# Fitting a nanobody to an imelysin-like domain: which side chains suit the site?

The target is an imelysin-like domain-containing protein from Acinetobacter, and the binder is a nanobody. Every structure here is computed, and each change in binding is a prediction model's judgement of the interface, not a measurement.

Target sequence: MNIKLFTALFLIIALSACNKEPEQHATAQTDRPTLTAQFEQSDEMISKYLDQLDDPNTTLDDKTRIVCQDYPKEYKSNYMPNLLKLNPENYTETKLLSDLDIALNYYKEKENIQCKDTK

Starting nanobody: QVQLVETGGGLVQAGGSLRLSCAASGRDIRLYSMAWFRQAPGTEREFVALITLTGLTFYADSVKGRFVISRDNDKNMAYLQMNSLKSEDTAIYYCGASDRPPTGSYNRLGRYDYWGQGTQVTVSS

A model of the two together, with the target as the first chain:
């Protein structure tokens, strides 16, 4: 009777369970590896928005949604706050918002997009 | 089309400093984010530093606190001041430019459509 096959399956299942990523709870204490991971995740999401905006096959409706809603929301909710926490000495909210406005205006002019006033 | 030429590379002892220059022509660099990448033999070209249109800077962790990227829009120049150089900094350094917005994957080669020829930096121990 060979028990080795059950041990191998058990290891695969254990690795899957060990690889789950529990959400870290926000505390008063800043965790630099968590902030870095959150910033990099937001940077990746914004990268995908920019790829879609640069893709001629992306519809105008999708470009409009990205420029008017998804990009500024992700930037303001995740990208900017995490970057400010990671390096408050070199970044300010005013400069980061100015950089966002430059980016949004670039695509609004390129694609002739007008955003509805939504909150 | 913007054209980019790097200068200022050379041989330097570990702990020393160099200043790389990137001269742009054909277009005003006010229209571009400017970046430095580097490539050591047998490796892929890796991100070093970026300066945005508004002057925000981003650095690879390996160079943070030692390198300073800057731009002089009036002279159509970007610079990389490299301090406390290590043998691991030995590479060909490339200046890149992007007319895309400065956020989102700024550390990826595909974001930069314009490149210089590169300048060799060699750090001896």
């Amino acid at each position: 009777m060979n028990i080795k096959l059950f041990t191998a399956l058990f290891l695969i299942i254990a690795l899957s369970a060990c690889n789950k990523e529990p959400e870290q709870h926000a505390t008063a204490q800043t965790d630099r590896p968590t902030l870095t991971a959150q910033f990099e995740q937001s940077d990746e999401m914004i990268s995908k928005y920019l790829d879609q905006l640069d893709d001629p096959n992306t519809t105008l409706d999708d470009k409009t949604r990205i420029v008017c809603q998804d990009y500024p929301k992700e930037y303001k909710s995740n990208y900017m706050p995490n970057l400010l926490k990671l390096n408050p000495e070199n970044y300010t909210e005013t400069k980061l918002l100015s950089d966002l406005d430059i980016a949004l205006n670039y695509y609004k002019e390129k694609e002739n997009i007008q955003c509805k006033d939504t909150k | 089309q913007v054209q980019l030429v790097e200068t200022g590379g050379g041989l330097v002892q570990a702990g020393g400093s160099l200043r790389l220059s990137c001269a742009a022509s054909g277009r005003d660099i006010r229209l571009y984010s400017m970046a430095w990448f580097r490539q050591a033999p047998g490796t892929e070209r890796e991100f070093v530093a970026l300066i945005t249109l508004t002057g925000l800077t981003f650095y690879a962790d390996s160079v943070k606190g030692r390198f300073v990227i800057s731009r002089d829009n009036d002279k159509n120049m970007a610079y990389l001041q490299m301090n406390s150089l290590k043998s691991e900094d030995t590479a060909i350094y490339y200046c890149g430019a992007s007319d895309r917005p400065p956020t989102g994957s700024y550390n990826r080669l595909g974001r930069y459509d314009y490149w210089g020829q590169g300048t060799q930096v060699t750090v001896s121990s």

Residues are numbered sequentially along each chain as shown.

## The site

The target offers mostly helical surface, with a loop at N90 and Y91. One stretch is rich in acid (E40, D43, D51, D54); elsewhere lie nonpolar and aromatic residues such as L83, L96, I102, A103, Y106 and Y107. The binder's CDR2 covers the region around the target's Y91, K95 and D99, with L56 and F58 supplying nonpolar contact. Its CDR3 reaches the acidic stretch, where R100, R108 and R111 form salt bridges. The starting design is the first incumbent.

## T52N and D99R

Problem: In CDR2, T52 lightly touches the target's D99. In CDR3, the binder's own D99 grazes the target's Y106. What happens if the first becomes asparagine and the second arginine?

Solution: Predicted binding is reduced, and the incumbent stays. The variant's modelled pose is too uncertain to show new contacts, so the cause remains open, as does each edit's share.

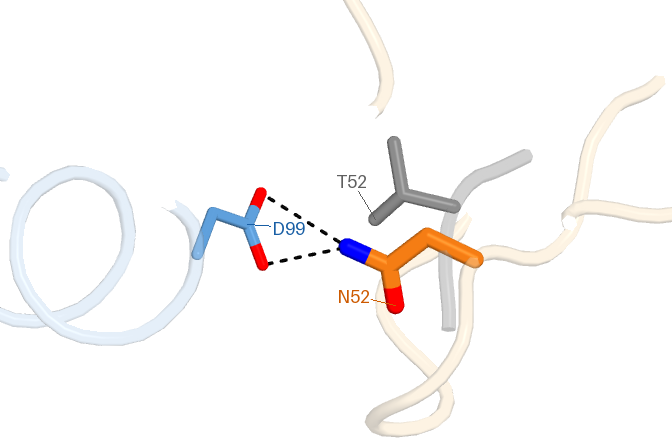
Close-up of T52N by the target's D99, with the old side chain gray, the new one orange and the target's residues blue. Here and below, any dashes link polar atoms that lie close in one sampled model; a bond that most other predictions lack is treated as absent in the text.

## P102K and T103G

Problem: Two CDR3 neighbors change. P102 only brushes the target's D99, while T103 hydrogen-bonds to Y71 and packs against Y75. Can the loop take a lysine and then a glycine?

Solution: This pair is predicted to bind worse than the incumbent, which is kept. No new contacts can be read reliably. Glycine has no side chain to replace threonine's hydrogen bond, a plausible part of the loss.

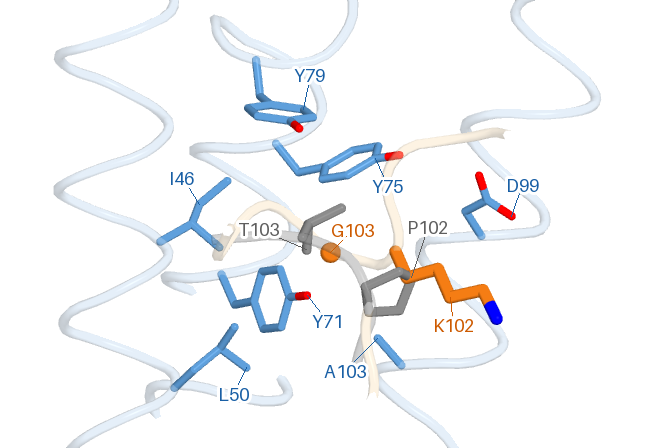
Close-up of P102K and T103G, with target residues including Y71, Y75 and D99.

## S105N and R111V

Problem: S105 hydrogen-bonds to the target's D43 through its backbone and also bonds to and packs on S47. R111 packs on L50 and forms salt bridges with D51 and D54. What do asparagine and valine do here?

Solution: The edits are expected to reduce affinity, so the incumbent holds. The new pose is unclear, but valine carries no charge and cannot form R111's salt bridges, which probably matters.

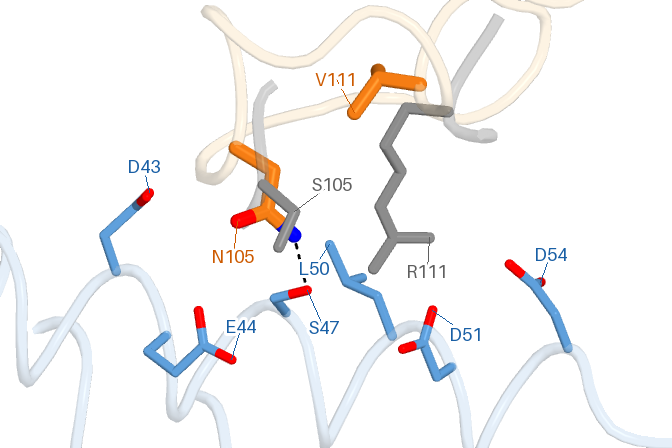
Close-up of S105N and R111V, with target residues including D43, S47, D51 and D54.

## L56F

Problem: L56, in CDR2, packs among the target's Y91, K95, L96 and D99. Would a larger, aromatic phenylalanine fill this spot better?

Solution: Predicted binding is reduced and the incumbent is unchanged. The pose is not settled enough to show where the ring goes; its extra size may fit poorly.

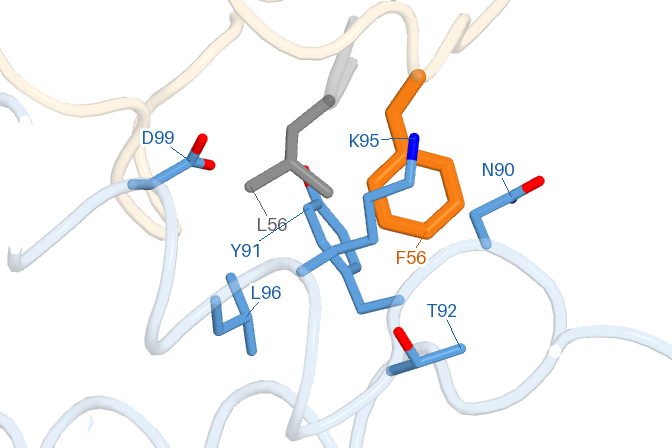
Close-up of L56F, with target residues including Y91, K95, L96 and D99.

## L56R

Problem: The same leucine now becomes arginine. Its surroundings include an acid, D99, but also a base, K95. Which counts for more?

Solution: Again the variant is predicted to bind worse, and the incumbent remains. Its contacts cannot be trusted, though a charged side chain probably suits the nonpolar part of this pocket less well than leucine.

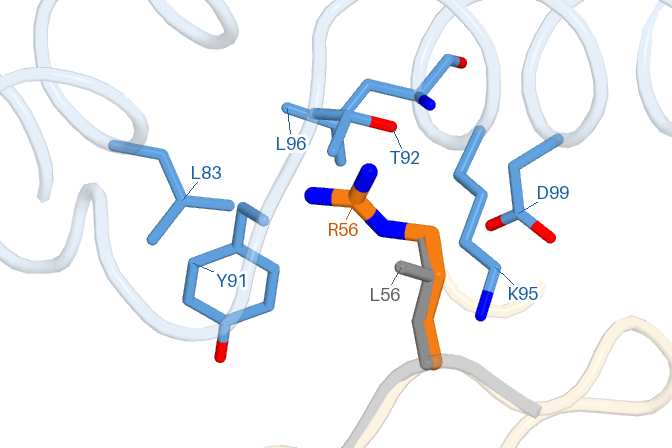
Close-up of L56R, laid onto the earlier design's pose, with target residues including Y91, K95, L96 and D99.

## D99E and Y106Q

Problem: In CDR3, the binder's D99 barely meets the target's Y106, and the binder's Y106 packs on the target's D43. What if the acid grows slightly and the tyrosine gives way to glutamine?

Solution: Predicted binding is about unchanged, so the incumbent is kept. The pose gives no dependable contacts. D99E preserves the charge, which may help explain the small effect, but opposing effects could also cancel.

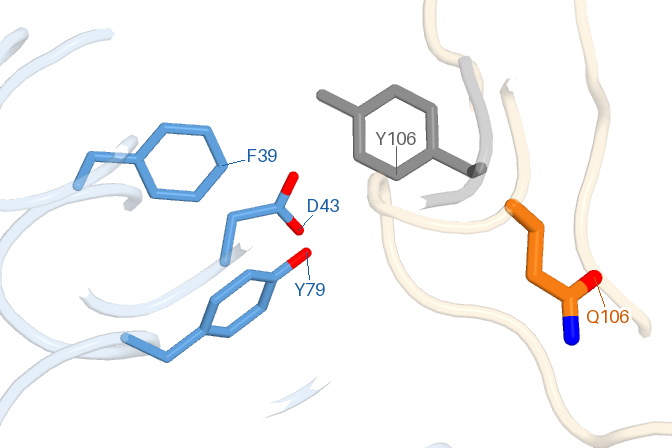
Close-up of Y106Q, with the target's F39, D43 and Y79.

## T103W

Problem: T103 sits in CDR3, hydrogen-bonded to the target's Y71 and packed on Y75. With tyrosines nearby, does a tryptophan do more than this small polar residue?

Solution: It is expected to reduce affinity, leaving the incumbent in place. Where the new ring settles is uncertain; its bulk may be too much for a position held by threonine.

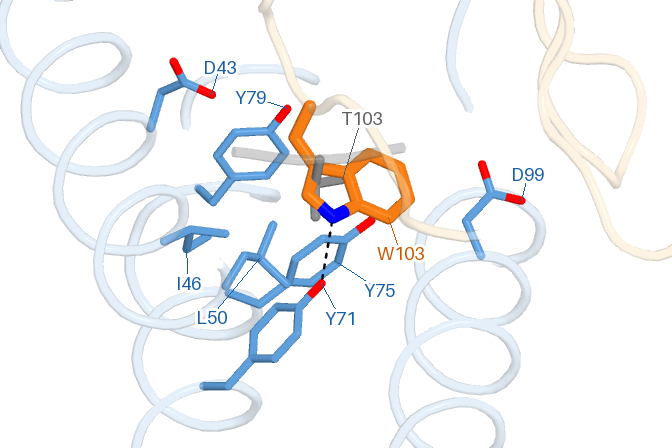
Close-up of T103W, with target residues including Y71, Y75 and Y79.

## P101I and R111K

Problem: P101 packs on the target's A103, Y106 and Y107, while R111 touches L50 and bridges D51 and D54. Isoleucine keeps the first position nonpolar, and lysine keeps the second positive. Is that enough?

Solution: Not by this prediction: binding is reduced, and the incumbent stands. The contacts cannot be read with confidence. Positive charge alone may not replace arginine, but the pair does not show which edit hurts.

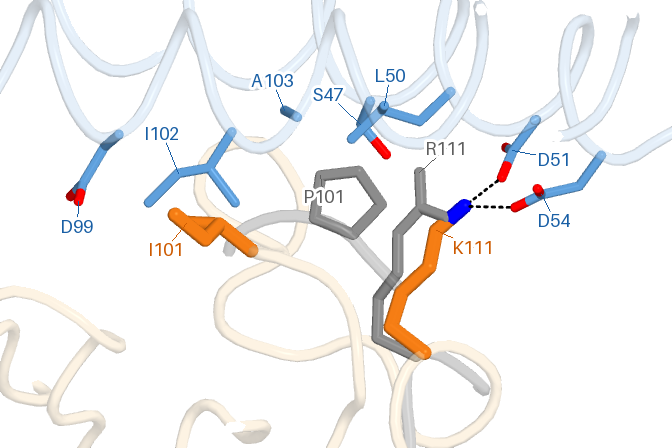
Close-up of P101I and R111K, with target residues including L50, D51, D54 and A103.

## P101M

Problem: P101 is now edited alone, to methionine. Can a longer, flexible nonpolar side chain hold the same patch of A103, Y106 and Y107?

Solution: The variant is predicted to bind worse, so proline stays in the incumbent. The pose is too doubtful to show a replacement contact. Methionine is also nonpolar, so proline's rigidity may be what counts.

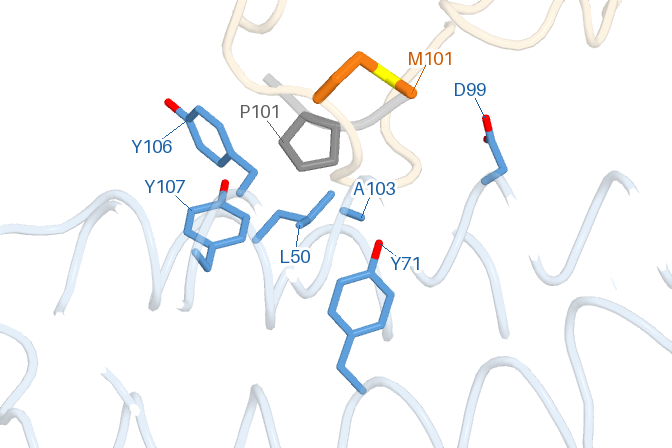
Close-up of P101M, laid onto the earlier design's pose, with target residues including A103, Y106 and Y107.

## T103F and G104S

Problem: T103 has its hydrogen bond to the target's Y71 and its packing on Y75; beside it, G104 only skims D43 and I46. How does the loop respond to phenylalanine followed by serine?

Solution: Predicted binding is reduced, and the incumbent carries on. No trustworthy contacts emerge. Phenylalanine is larger than threonine and cannot hydrogen-bond through its side chain, a likely handicap, though serine may contribute.

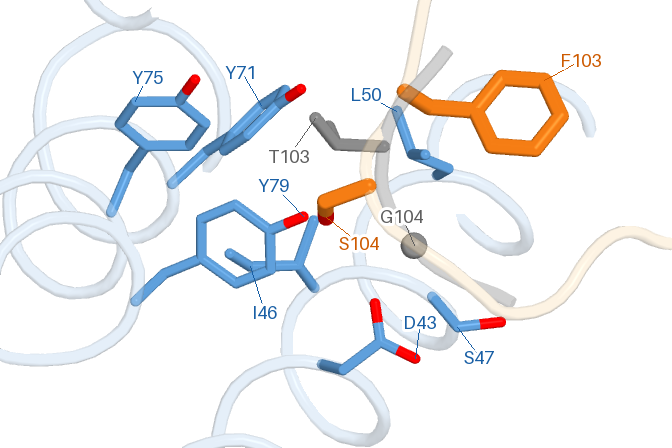
Close-up of T103F and G104S, with target residues including D43, S47, Y71 and Y75.

## L56E

Problem: L56 packs on the target's Y91, K95, L96 and D99. Glutamate could attract K95 but would repel D99. What is the net effect?

Solution: The edit is expected to reduce affinity, and the incumbent keeps its leucine. The modelled contacts are unreliable, but repulsion from D99 and the loss of nonpolar character are reasonable suspects.

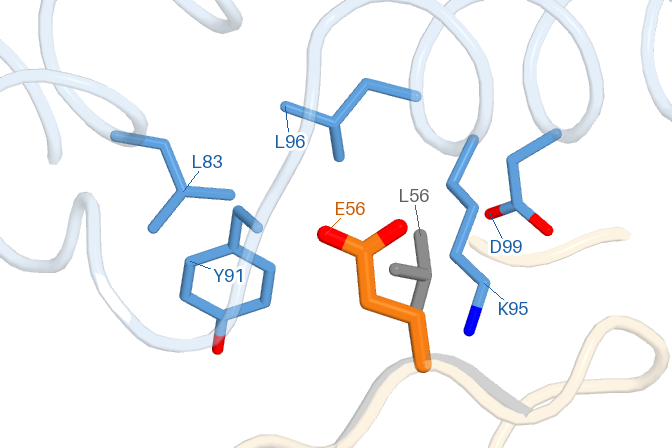
Close-up of L56E, laid onto the earlier design's pose, with target residues including Y91, K95, L96 and D99.

## T54N and D99L

Problem: T54, in CDR2, hydrogen-bonds to and packs on the target's D99. The binder's D99, in CDR3, just reaches the target's Y106. What follows from asparagine at the first and leucine at the second?

Solution: The pair is predicted to bind worse, so the incumbent does not change. With the pose unclear, neither the cause nor the responsible edit can be identified.

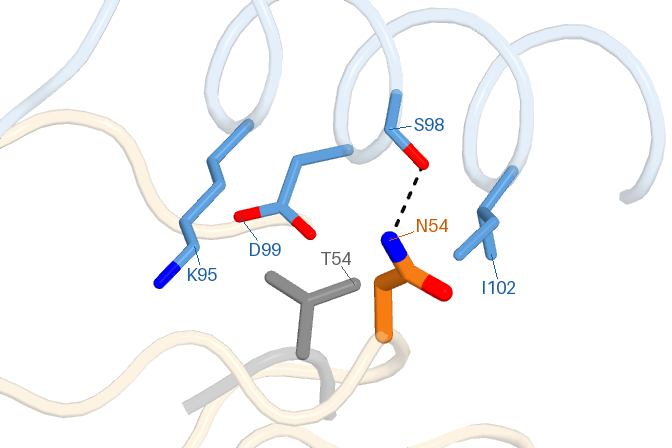
Close-up of T54N, with the target's K95, S98, D99 and I102.

## Y106G

Problem: The binder's Y106 packs on the target's D43. Glycine removes that whole side chain. Does the loop miss it?

Solution: Predicted binding is greatly improved, and Y106G becomes the incumbent. G106 makes no steady contact itself. Nearby, T103 trades packing on Y75 for packing on S47, and G104 gains a backbone hydrogen bond to Y79. Removing the bulky ring may let the loop settle more favorably.

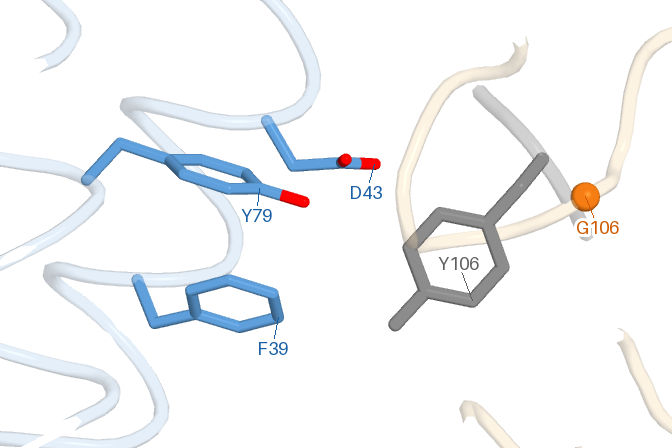
Close-up of Y106G, with the target's F39, D43 and Y79.

## D99E and G104R

Problem: From the new incumbent, D99 becomes glutamate and G104 arginine. The first slightly touches the target's Y106; the second makes backbone hydrogen bonds to D43 and Y79. Does a positive side chain beside D43 help?

Solution: Predicted binding is reduced, and the incumbent is retained. R104 packs on F39 and D43 but loses the backbone bond to D43, a possible cost. E99 still merely touches Y106. S105 gains packing on S47 and R111 a salt bridge with D51, while T103's packing on S47 and R111's hydrogen bond to Y107 disappear.

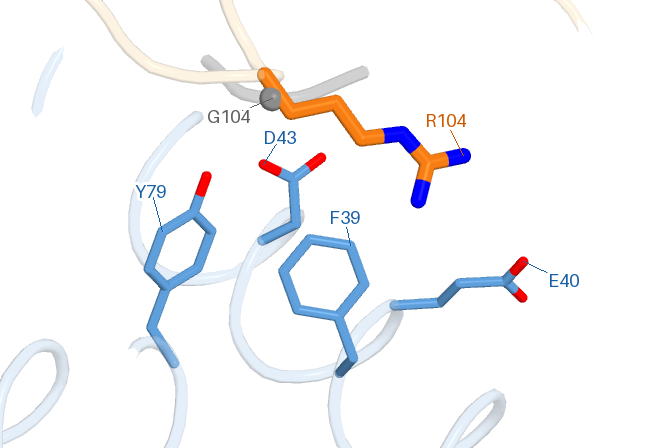
Close-up of G104R, with the target's F39, E40, D43 and Y79.

## D99R

Problem: The binder's D99 lies at the edge of the target's Y106. Made alone, what does a switch from acid to base do?

Solution: The variant is predicted to bind far worse, and the incumbent stays. R99 makes the same faint contact with Y106, so the contacts do not explain the size of the drop.

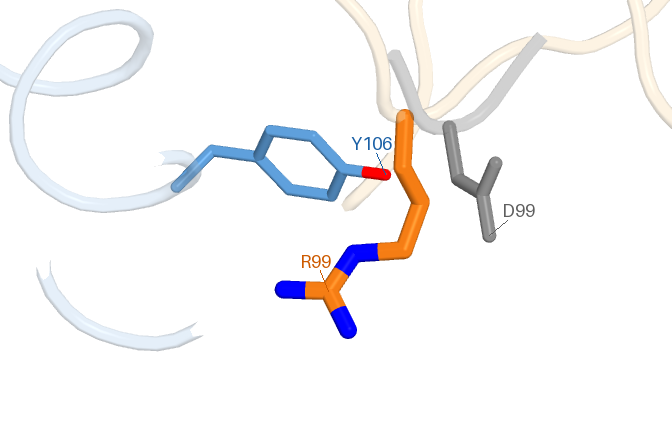
Close-up of D99R beside the target's Y106.

## T52N and R108K

Problem: T52 now hydrogen-bonds to and packs on the target's D99. R108 hydrogen-bonds to S47 and forms a salt bridge with D51. Can asparagine and lysine do the same jobs?

Solution: Only in part, and affinity is expected to fall; the incumbent remains. N52 keeps its hydrogen bond but loses the packing. K108 keeps S47 but not the salt bridge, and T103 no longer packs on S47. These losses fit the result without separating the edits.

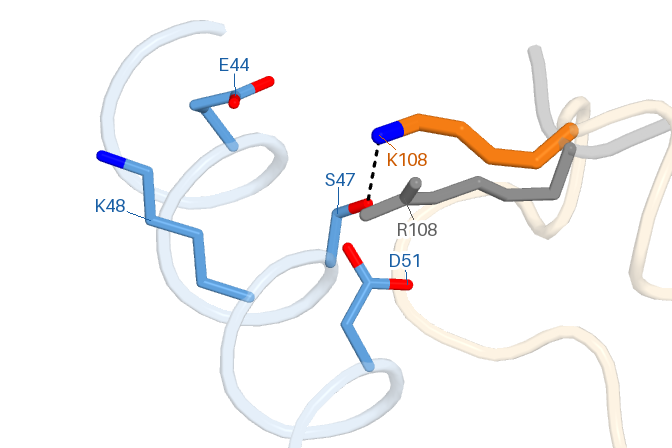
Close-up of R108K, with the target's E44, S47, K48 and D51.

## L53W and G104P

Problem: L53, in CDR2, packs on the target's I102. G104, in CDR3, holds D43 and Y79 through backbone hydrogen bonds. What do a broad tryptophan and a rigid proline change?

Solution: The pair is predicted to bind better and becomes the incumbent. W53 packs on D99, I102 and A103, and its larger nonpolar surface may help. P104 packs on D43 but loses both backbone bonds. T54 gains packing on K95 and a backbone bond to D99, while T103 loses S47 and R111 loses L50. Credit cannot be divided.

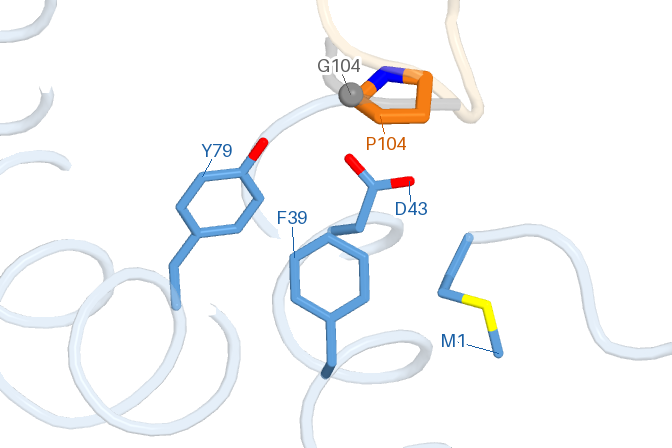
Close-up of G104P, with the target's M1, F39, D43 and Y79.

## G55E and D99R

Problem: G55, in CDR2, has no steady target contact, and the binder's D99 scarcely touches the target's Y106. Glutamate and arginine now enter together. Does D99R behave as it did alone?

Solution: No: predicted binding is improved, and the pair becomes the incumbent. E55 still makes no steady contact, but R99 now packs on Y106, which may help. S105 gains packing on D43, and R111 gains L50 and a side-chain hydrogen bond to S47's backbone. P101 loses Y106, and R111 loses its bridge to D54. Whether G55E or the altered background rescues D99R is unresolved.

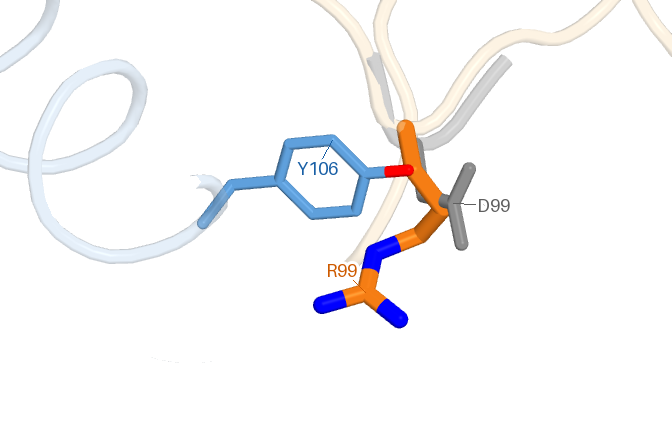
Close-up of D99R beside the target's Y106.

## The final design

The last incumbent is the overall best, carrying L53W, G55E, D99R, G104P and Y106G. It is predicted to bind far better than the starting design.

Final nanobody: QVQLVETGGGLVQAGGSLRLSCAASGRDIRLYSMAWFRQAPGTEREFVALITWTELTFYADSVKGRFVISRDNDKNMAYLQMNSLKSEDTAIYYCGASRRPPTPSGNRLGRYDYWGQGTQVTVSS

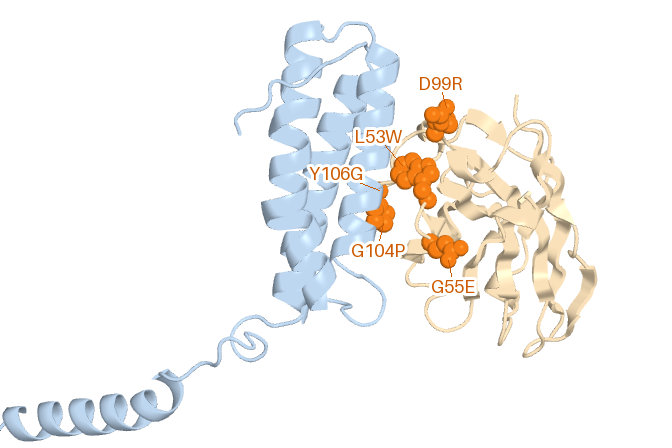
The whole final complex, with the target pale blue, the binder pale orange and the side chains that differ from the start as orange spheres.

## What this target wants from a binder

The predictions favor a nonpolar CDR2 edge with polar support. Position 56 wants leucine: phenylalanine, arginine and glutamate each do worse alone. Tryptophan at 53 looks useful beside I102 and A103, though it arrives with G104P. Threonines at 52 and 54 serve the target's D99; asparagine at either appears only in losing pairs.

In CDR3, arginine at 111 suits the acidic stretch, while valine and lysine there fall short in paired edits. R100 also bridges D54 but is never tested. Proline at 101 is favored over methionine, and probably over isoleucine. Position 103 wants a small polar threonine, not tryptophan, and probably not phenylalanine or glycine.

Bulk is best avoided at 106, where glycine brings the clearest gain. Proline at 104 is promising but not isolated. Arginine at 99 depends on its setting: harmful alone in one background, it belongs to an improving pair in another. A residue's value here has to be judged together with its neighbors.